A nanobody against a multi-ubiquitin domain-containing protein

We start with a 121-residue nanobody that sits side-on against a multi-ubiquitin domain-containing protein from Micrococcales, using its framework as well as its CDR loops.

Target, possibly one domain of the protein: MSAEASKKPDNPSTYEIVVNGQLKEVPAATVTYASVGAIAFPEHAGNGDITFVITYRKAHEPKEGSLTEGGTVEVKHRGTVFNVTFTRRS

Starting nanobody: QVQLQESGGGLVQPGGSLRLSCAASGRLSSYAEVSWFRQAPGKEREFVATAVLRTGKIFYADSVQGRFTVSRDNAKNTVYLQMNSLKPEDTAVYYCAILGRRSGGGAKFYWGQGTQVTVSS

Modelled complex:
């Protein structure tokens, strides 16, 4: 039932990405390291003791790579895939 | 659930300034990010700025870098977008969005209805 009109601000032209095998929605093509980490592991969002390890594929140029802190990725409307793990800082 | 109210939009001449506000229903410190987006008629929604709330880092789109500034007032649970040196190209509906945590896990963007900014002579 995703046929609801795009007049509402919650989804008029969202981007569908895959994060750790799960379909997620983001509001614009530019996604940040912090956003992707929080989507994958919301319990670790903003946690300074956590470093996310993020790779992506099927994005806009560059089509694949690593997303590091301070970085962004330009995702396609559909099909961009992220794999996220994390480590604790010593 | 998160409720957001944008305000502060209006009509302004090129070179002018506006300050947008985004009032959130919860404490800002409990969210991962507060972001600003904009959408002009017939165009895709465009990233403007993001503030990572825990670290205080702010990222700007190249098109607004140096002209727009994000700030916040934690006591009022409000994020601001100060827009200076406005150009006709900045005309759009501006939305704030919060990346929040749902009860029971999971993260989701929430955003409001937007506020219209029109830059015209």
């Amino acid at each position: 039932m995703s046929a609801e009109a795009s007049k509402k601000p919650d989804n008029p032209s969202t981007y569908e990405i895959v994060v750790n095998g799960q379909l997620k929605e983001v509001p614009a093509a530019t996604v940040t390291y912090a956003s992707v980490g929080a989507i994958a592991f919301p319990e670790h969002a903003g946690n300074g003791d956590i470093t996310f390890v993020i790779t992506y594929r099927k994005a806009h140029e560059p089509k694949e790579g690593s997303l590091t802190e301070g970085g962004t990725v330009e995702v396609k409307h559909r099909g961009t895939v992220f794999n996220v793990t994390f480590t604790r800082r010593s | 659930q998160v409720q957001l109210q944008e305000s502060g939009g209006g009509l302004v001449q090129p070179g002018g300034s506006l300050r947008l506000s985004c009032a959130a229903s919860g404490r800002l410190s409990s969210y991962a990010e507060v972001s600003w987006f904009r959408q002009a008629p017939g165009k895709e929604r465009e990233f403007v700025a993001t503030a990572v709330l825990r670290t205080g880092k702010i990222f700007y789109a190249d098109s607004v870098q140096g002209r727009f500034t994000v700030s916040r007032d934690n006591a009022k649970n409000t994020v601001y977008l100060q827009m200076n040196s406005l150009k006709p190209e900045d005309t759009a509906v501006y939305y704030c969005a919060i990346l929040g945590r749902r009860s029971g896990g999971g993260a989701k963007f929430y955003w409001g209805q937007g506020t219209q900014v029109t830059v015209s002579s």

Numbering is sequential along each chain, with no antibody scheme. The nanobody's F37, F109 and W111 gather around the target's P27, while its E33 and L99 meet a target helix at S35. Its E44 hydrogen-bonds to the target's Y15 and H77, and its K57 forms a salt bridge with the target's E69. Every structure and change in binding here is predicted, and none is measured. Each mutant is made from the running best and compared with it.

1. We begin with R54I, L99N and G106D, and the modelled interaction gets weaker. Originally, R54 in CDR2 rests on the target's G46 and N47, while in CDR3, L99 lies against target S35 and G106 grazes target P42. The mutant has no reliable placement, and we cannot single out a cause.

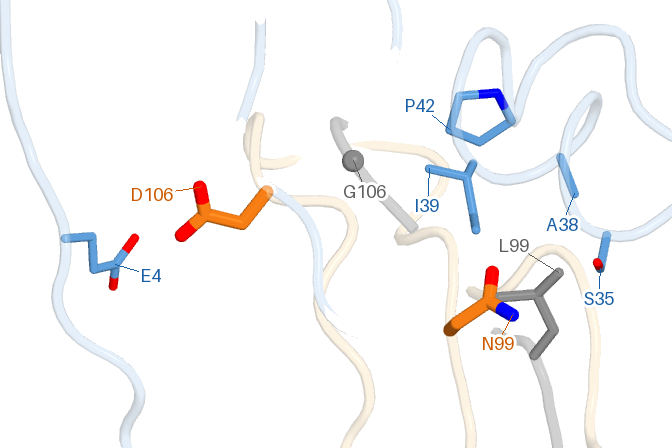
L99N and G106D near target S35, I39 and P42, with old side chains gray, new ones orange and target residues blue. In every panel, a dashed line is a polar contact in that particular model; the text goes by what most predictions agree on, which may be fewer bonds.

2. With F109I, the modelled interaction weakens. This CDR3 phenylalanine covers the target's V26 and P27, and the isoleucine version cannot be positioned with confidence. Isoleucine is also hydrophobic, so I infer that the broad, flat ring matters.

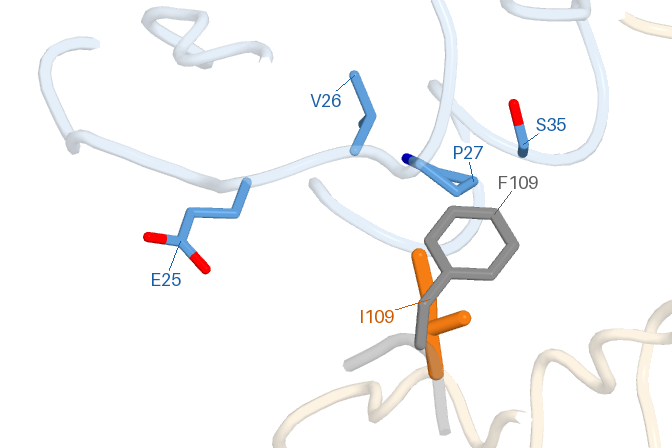
F109I beside target V26 and P27.

3. E33Y, in CDR1, gives a weaker modelled interaction. The glutamate hydrogen-bonds to the target's T32 and S35, including the S35 backbone. The mutant's pose is uncertain, but a bulky phenol seems a poor substitute for a carboxylate among these small polar groups.

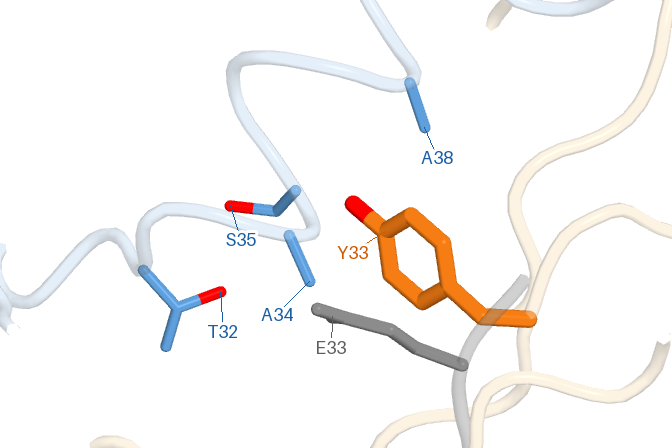
E33Y with target T32, A34 and S35.

4. At the same position, E33S also weakens the modelled interaction, and no dependable pose emerges. Serine can hydrogen-bond, but it is short and uncharged. Reaching the target's T32 and S35 probably takes glutamate's length, its charge, or both.

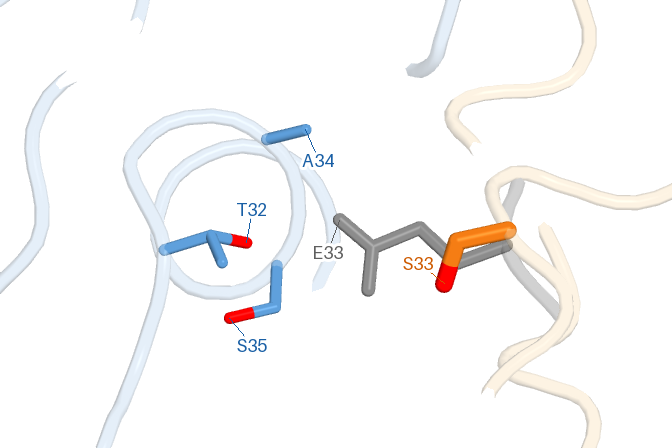
E33S near target T32 and S35.

5. Next is L99Y, and the modelled interaction is weaker. Leucine fits against S35 on the target's helix, whereas the tyrosine mutant finds no convincing position. A large ring with a polar tip may be awkward in that space.

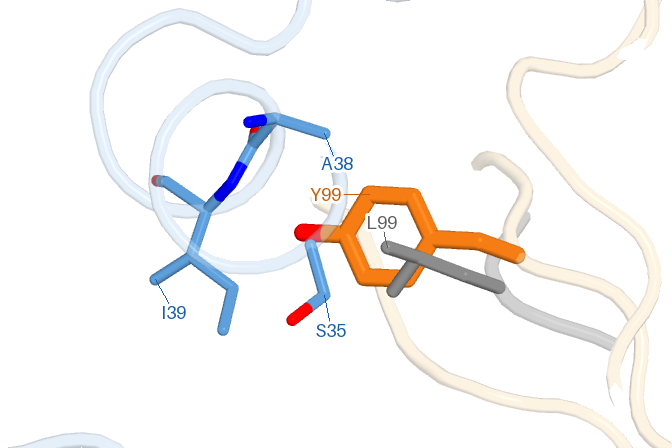
L99Y facing target S35, A38 and I39.

6. Combining R54M, G106W and F109M weakens the modelled interaction. This takes away both the arginine on the target's G46 loop and the ring on its V26 and P27, and adds bulk near its P42. With no trustworthy pose, the effects stay entangled.

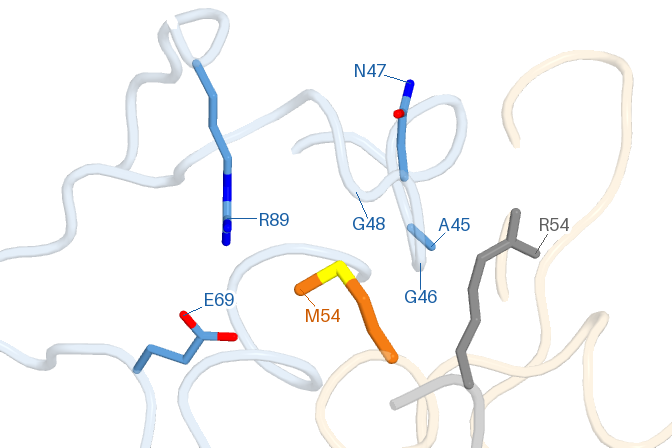
R54M beside target G46 and N47.

7. R101M, in CDR3, leaves the modelled interaction about the same. Arginine lies against the target's P42 and hydrogen-bonds to its backbone; methionine keeps only the packing. That suggests the nonpolar stem does the useful work. We keep the starting design.

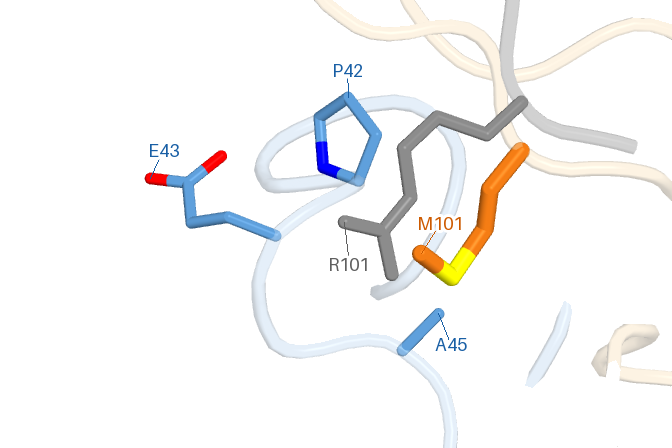
R101M next to target P42.

8. With G106V, the modelled interaction is essentially unchanged. Glycine only brushes the target's P42, and valine makes no lasting contact. Elsewhere, the nanobody's W111 loses touch with target T14, at no evident cost. The mutation is not kept.

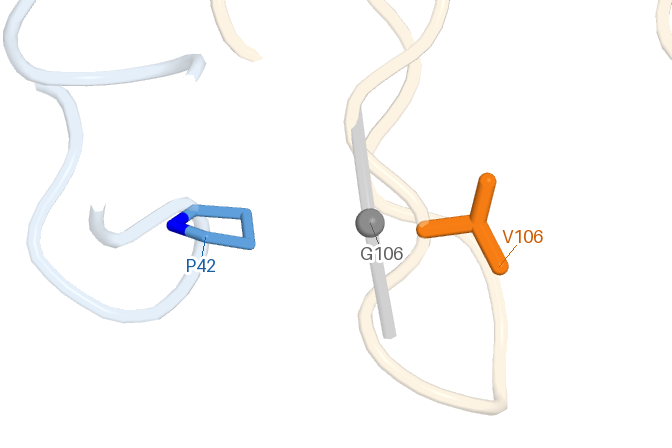
G106V and target P42.

9. E33Q, G106K and A107L together make the modelled interaction weaker, with the pose unresolved. The charge facing target S35 disappears, and larger side chains replace residues that skim the target's helix around P42. Losing the carboxylate would fit the earlier E33 results, but this mutant does not isolate it.

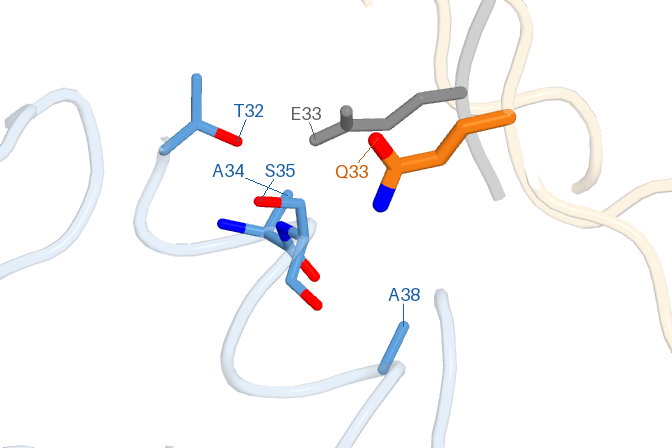
E33Q near target T32 and S35.

10. G106Y makes little difference to the modelled interaction. Like valine, tyrosine finds no persistent partner where glycine grazed the target's P42. This position appears to lie at the margin of the interface, and glycine stays.

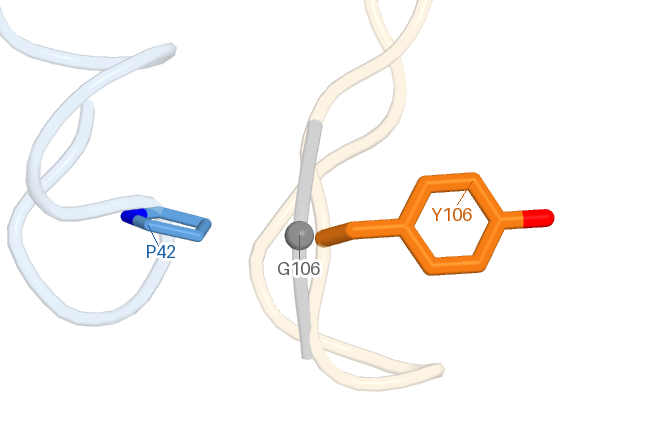
G106Y and target P42.

11. For R54Y, G106L and F109S, the modelled interaction comes out weaker, and the placement is doubtful. A small hydroxyl group is unlikely to cover the target's V26 and P27 as phenylalanine does. Still, the arginine on target G46 and N47 is gone too, so the cause remains open.

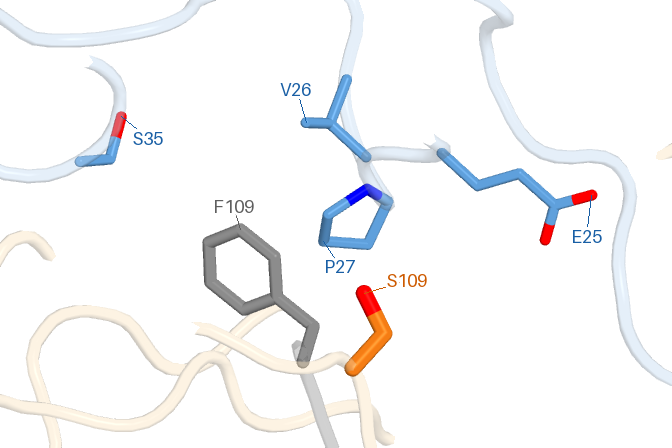
F109S beside target V26 and P27.

12. Now A32I, E33F and G106R: the modelled interaction weakens again. In CDR1, A32 only just reaches the target's A38 and A45, while phenylalanine cannot make E33's side-chain hydrogen bonds. Without a credible pose, we learn little about isoleucine itself.

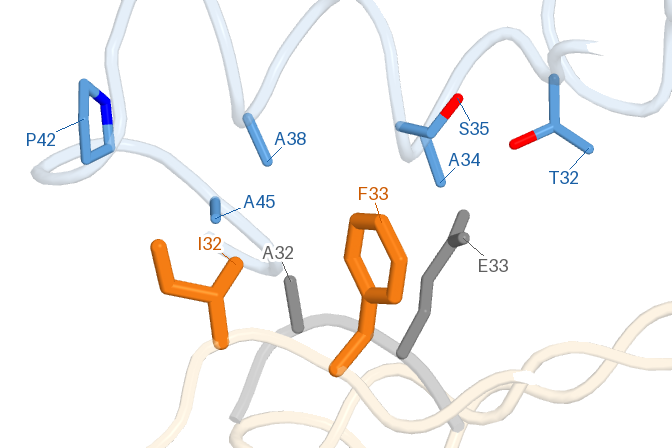
E33F and A32I near target T32, S35, A38 and A45.

13. L99M yields a weaker modelled interaction. Leucine sits against the target's S35, and the methionine mutant cannot be placed reliably. The two are similar in size and both nonpolar, which hints that leucine's branched shape counts.

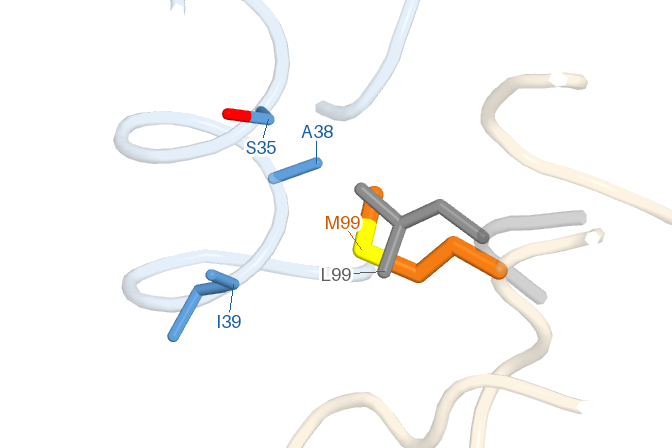
L99M facing target S35, A38 and I39.

14. With A32L, the modelled interaction gets much stronger. Where alanine scarcely reaches the target, leucine settles against its P42 and A45, where the helix gives way to a loop. The nanobody's R54 also gains a hydrogen bond to the backbone of target A45. The longer nonpolar side chain probably fills space that alanine leaves empty. This becomes the running best.

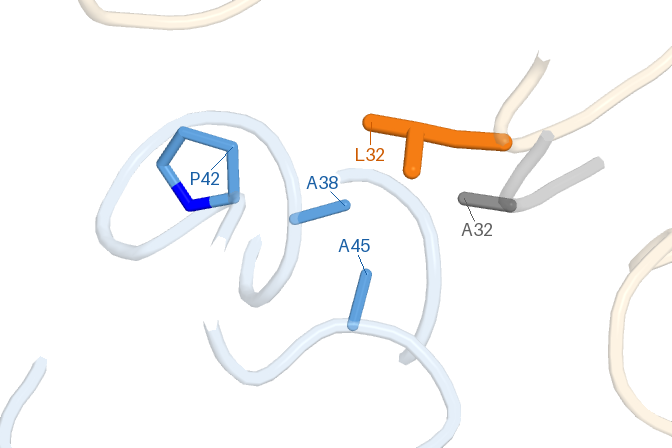
A32L with target A38, P42 and A45.

15. From there, L32F, F59W and L99F make the modelled interaction much weaker. In the running best, L32 touches target P42 and A45, F59 in CDR2 touches target T72, and L99 touches target I39. Every replacement is larger, so crowding is plausible, but there is no firm pose to show where.

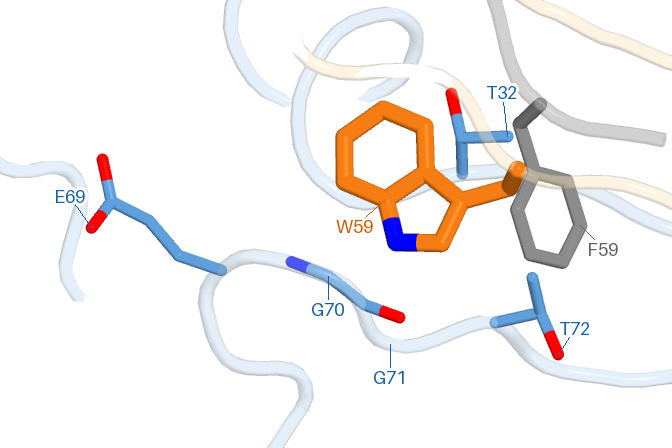
F59W near target E69, G70 and T72.

16. T55S, in CDR2, strengthens the modelled interaction. Serine lacks threonine's methyl group but rests on the same target residue, G46. The nanobody's R45 gains a backbone-to-backbone hydrogen bond with target A29 and leaves target S13, while its R54 loses the bond to target A45. These exchanges do not clearly explain the gain. The running best now carries A32L and T55S.

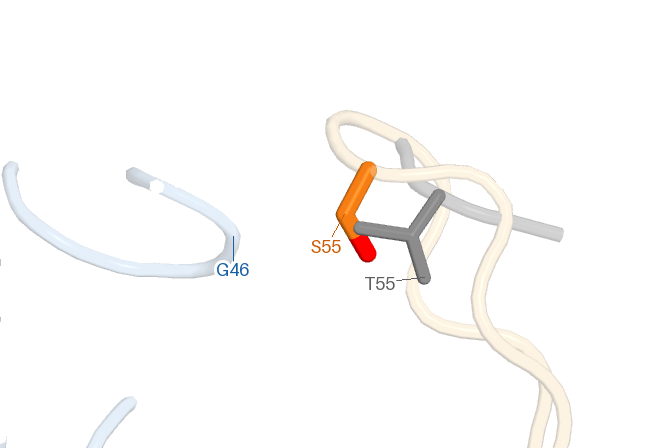
T55S against target G46.

17. We return to L99M on this background, and the modelled interaction is weaker here too. Leucine contacts the target's I39, while methionine spreads across its S35, A38 and I39. Touching more residues does not help, perhaps because a flexible chain costs more to hold in place.

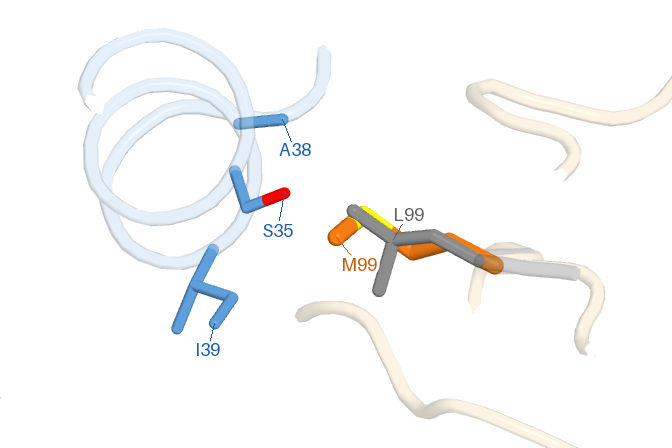
L99M with target S35, A38 and I39.

18. After F109P, the modelled interaction is far weaker, with no believable pose. Phenylalanine here lies across the target's V26, P27 and S35. Proline probably cannot span that surface, and its constrained backbone may also distort CDR3.

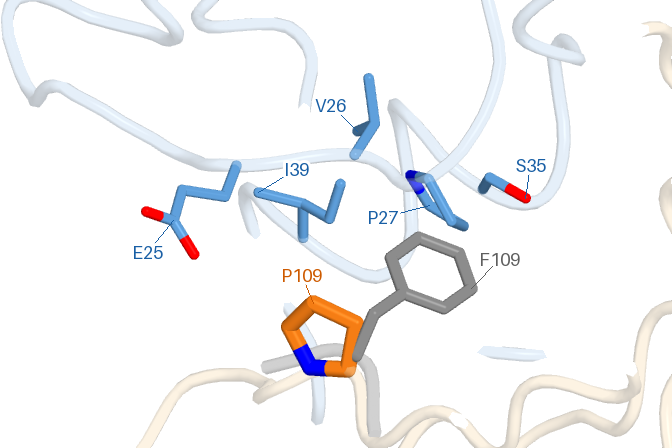
F109P, laid onto the earlier design's pose, near target V26, P27 and S35.

19. L53I, K108Y and F109W together give a stronger modelled interaction. Position 53 in CDR2 has no stable target contact before or after. In CDR3, Y108 grazes target K24, where lysine had no regular partner, and W109 covers target V26 and P27 but not S35. The framework loses E44's packing on target H77 and R45's backbone hydrogen bonds to target Y15 and A29. Tryptophan preserves an aromatic face, though no mutation can be credited separately. All three are kept.

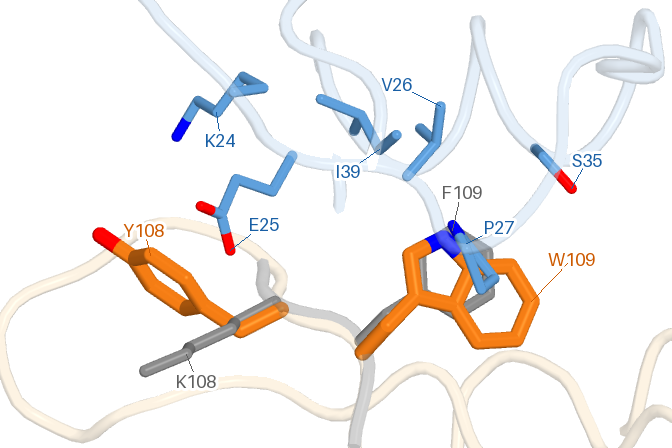
F109W and K108Y near target K24, V26 and P27.

The best design overall carries A32L, L53I, T55S, K108Y and F109W. Its modelled interaction is much stronger than the starting design's, and its interface is predicted with confidence.

Final nanobody: QVQLQESGGGLVQPGGSLRLSCAASGRLSSYLEVSWFRQAPGKEREFVATAVIRSGKIFYADSVQGRFTVSRDNAKNTVYLQMNSLKPEDTAVYYCAILGRRSGGGAYWYWGQGTQVTVSS

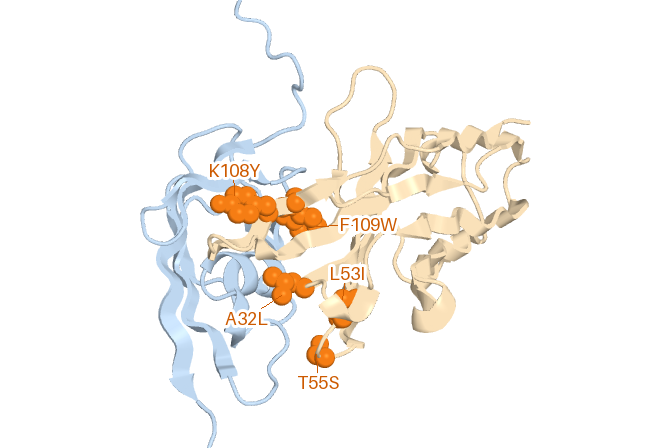
The whole final complex, with the target pale blue, the nanobody pale orange and side chains that differ from the start as orange spheres.

So what does this target want? The predictions favor an aromatic side chain at nanobody position 109, over the target's V26 and P27, with the framework's F37 and W111 alongside. Along the target's helix, they favor leucine at 32 against P42 and A45, glutamate at 33 hydrogen-bonding to the backbone of S35, and leucine at 99 against S35 and I39. Serine is preferred to threonine at 55, beside target G46. The nanobody's E44 hydrogen bonds, K57 salt bridge and R54 packing are present in both the starting and final designs, though none is tested alone.

The predictions are indifferent to methionine at 101 and to valine or tyrosine at 106. They argue against replacing E33, exchanging L99 even for methionine, enlarging 32, 59 and 99 together, or giving up the aromatic ring at 109.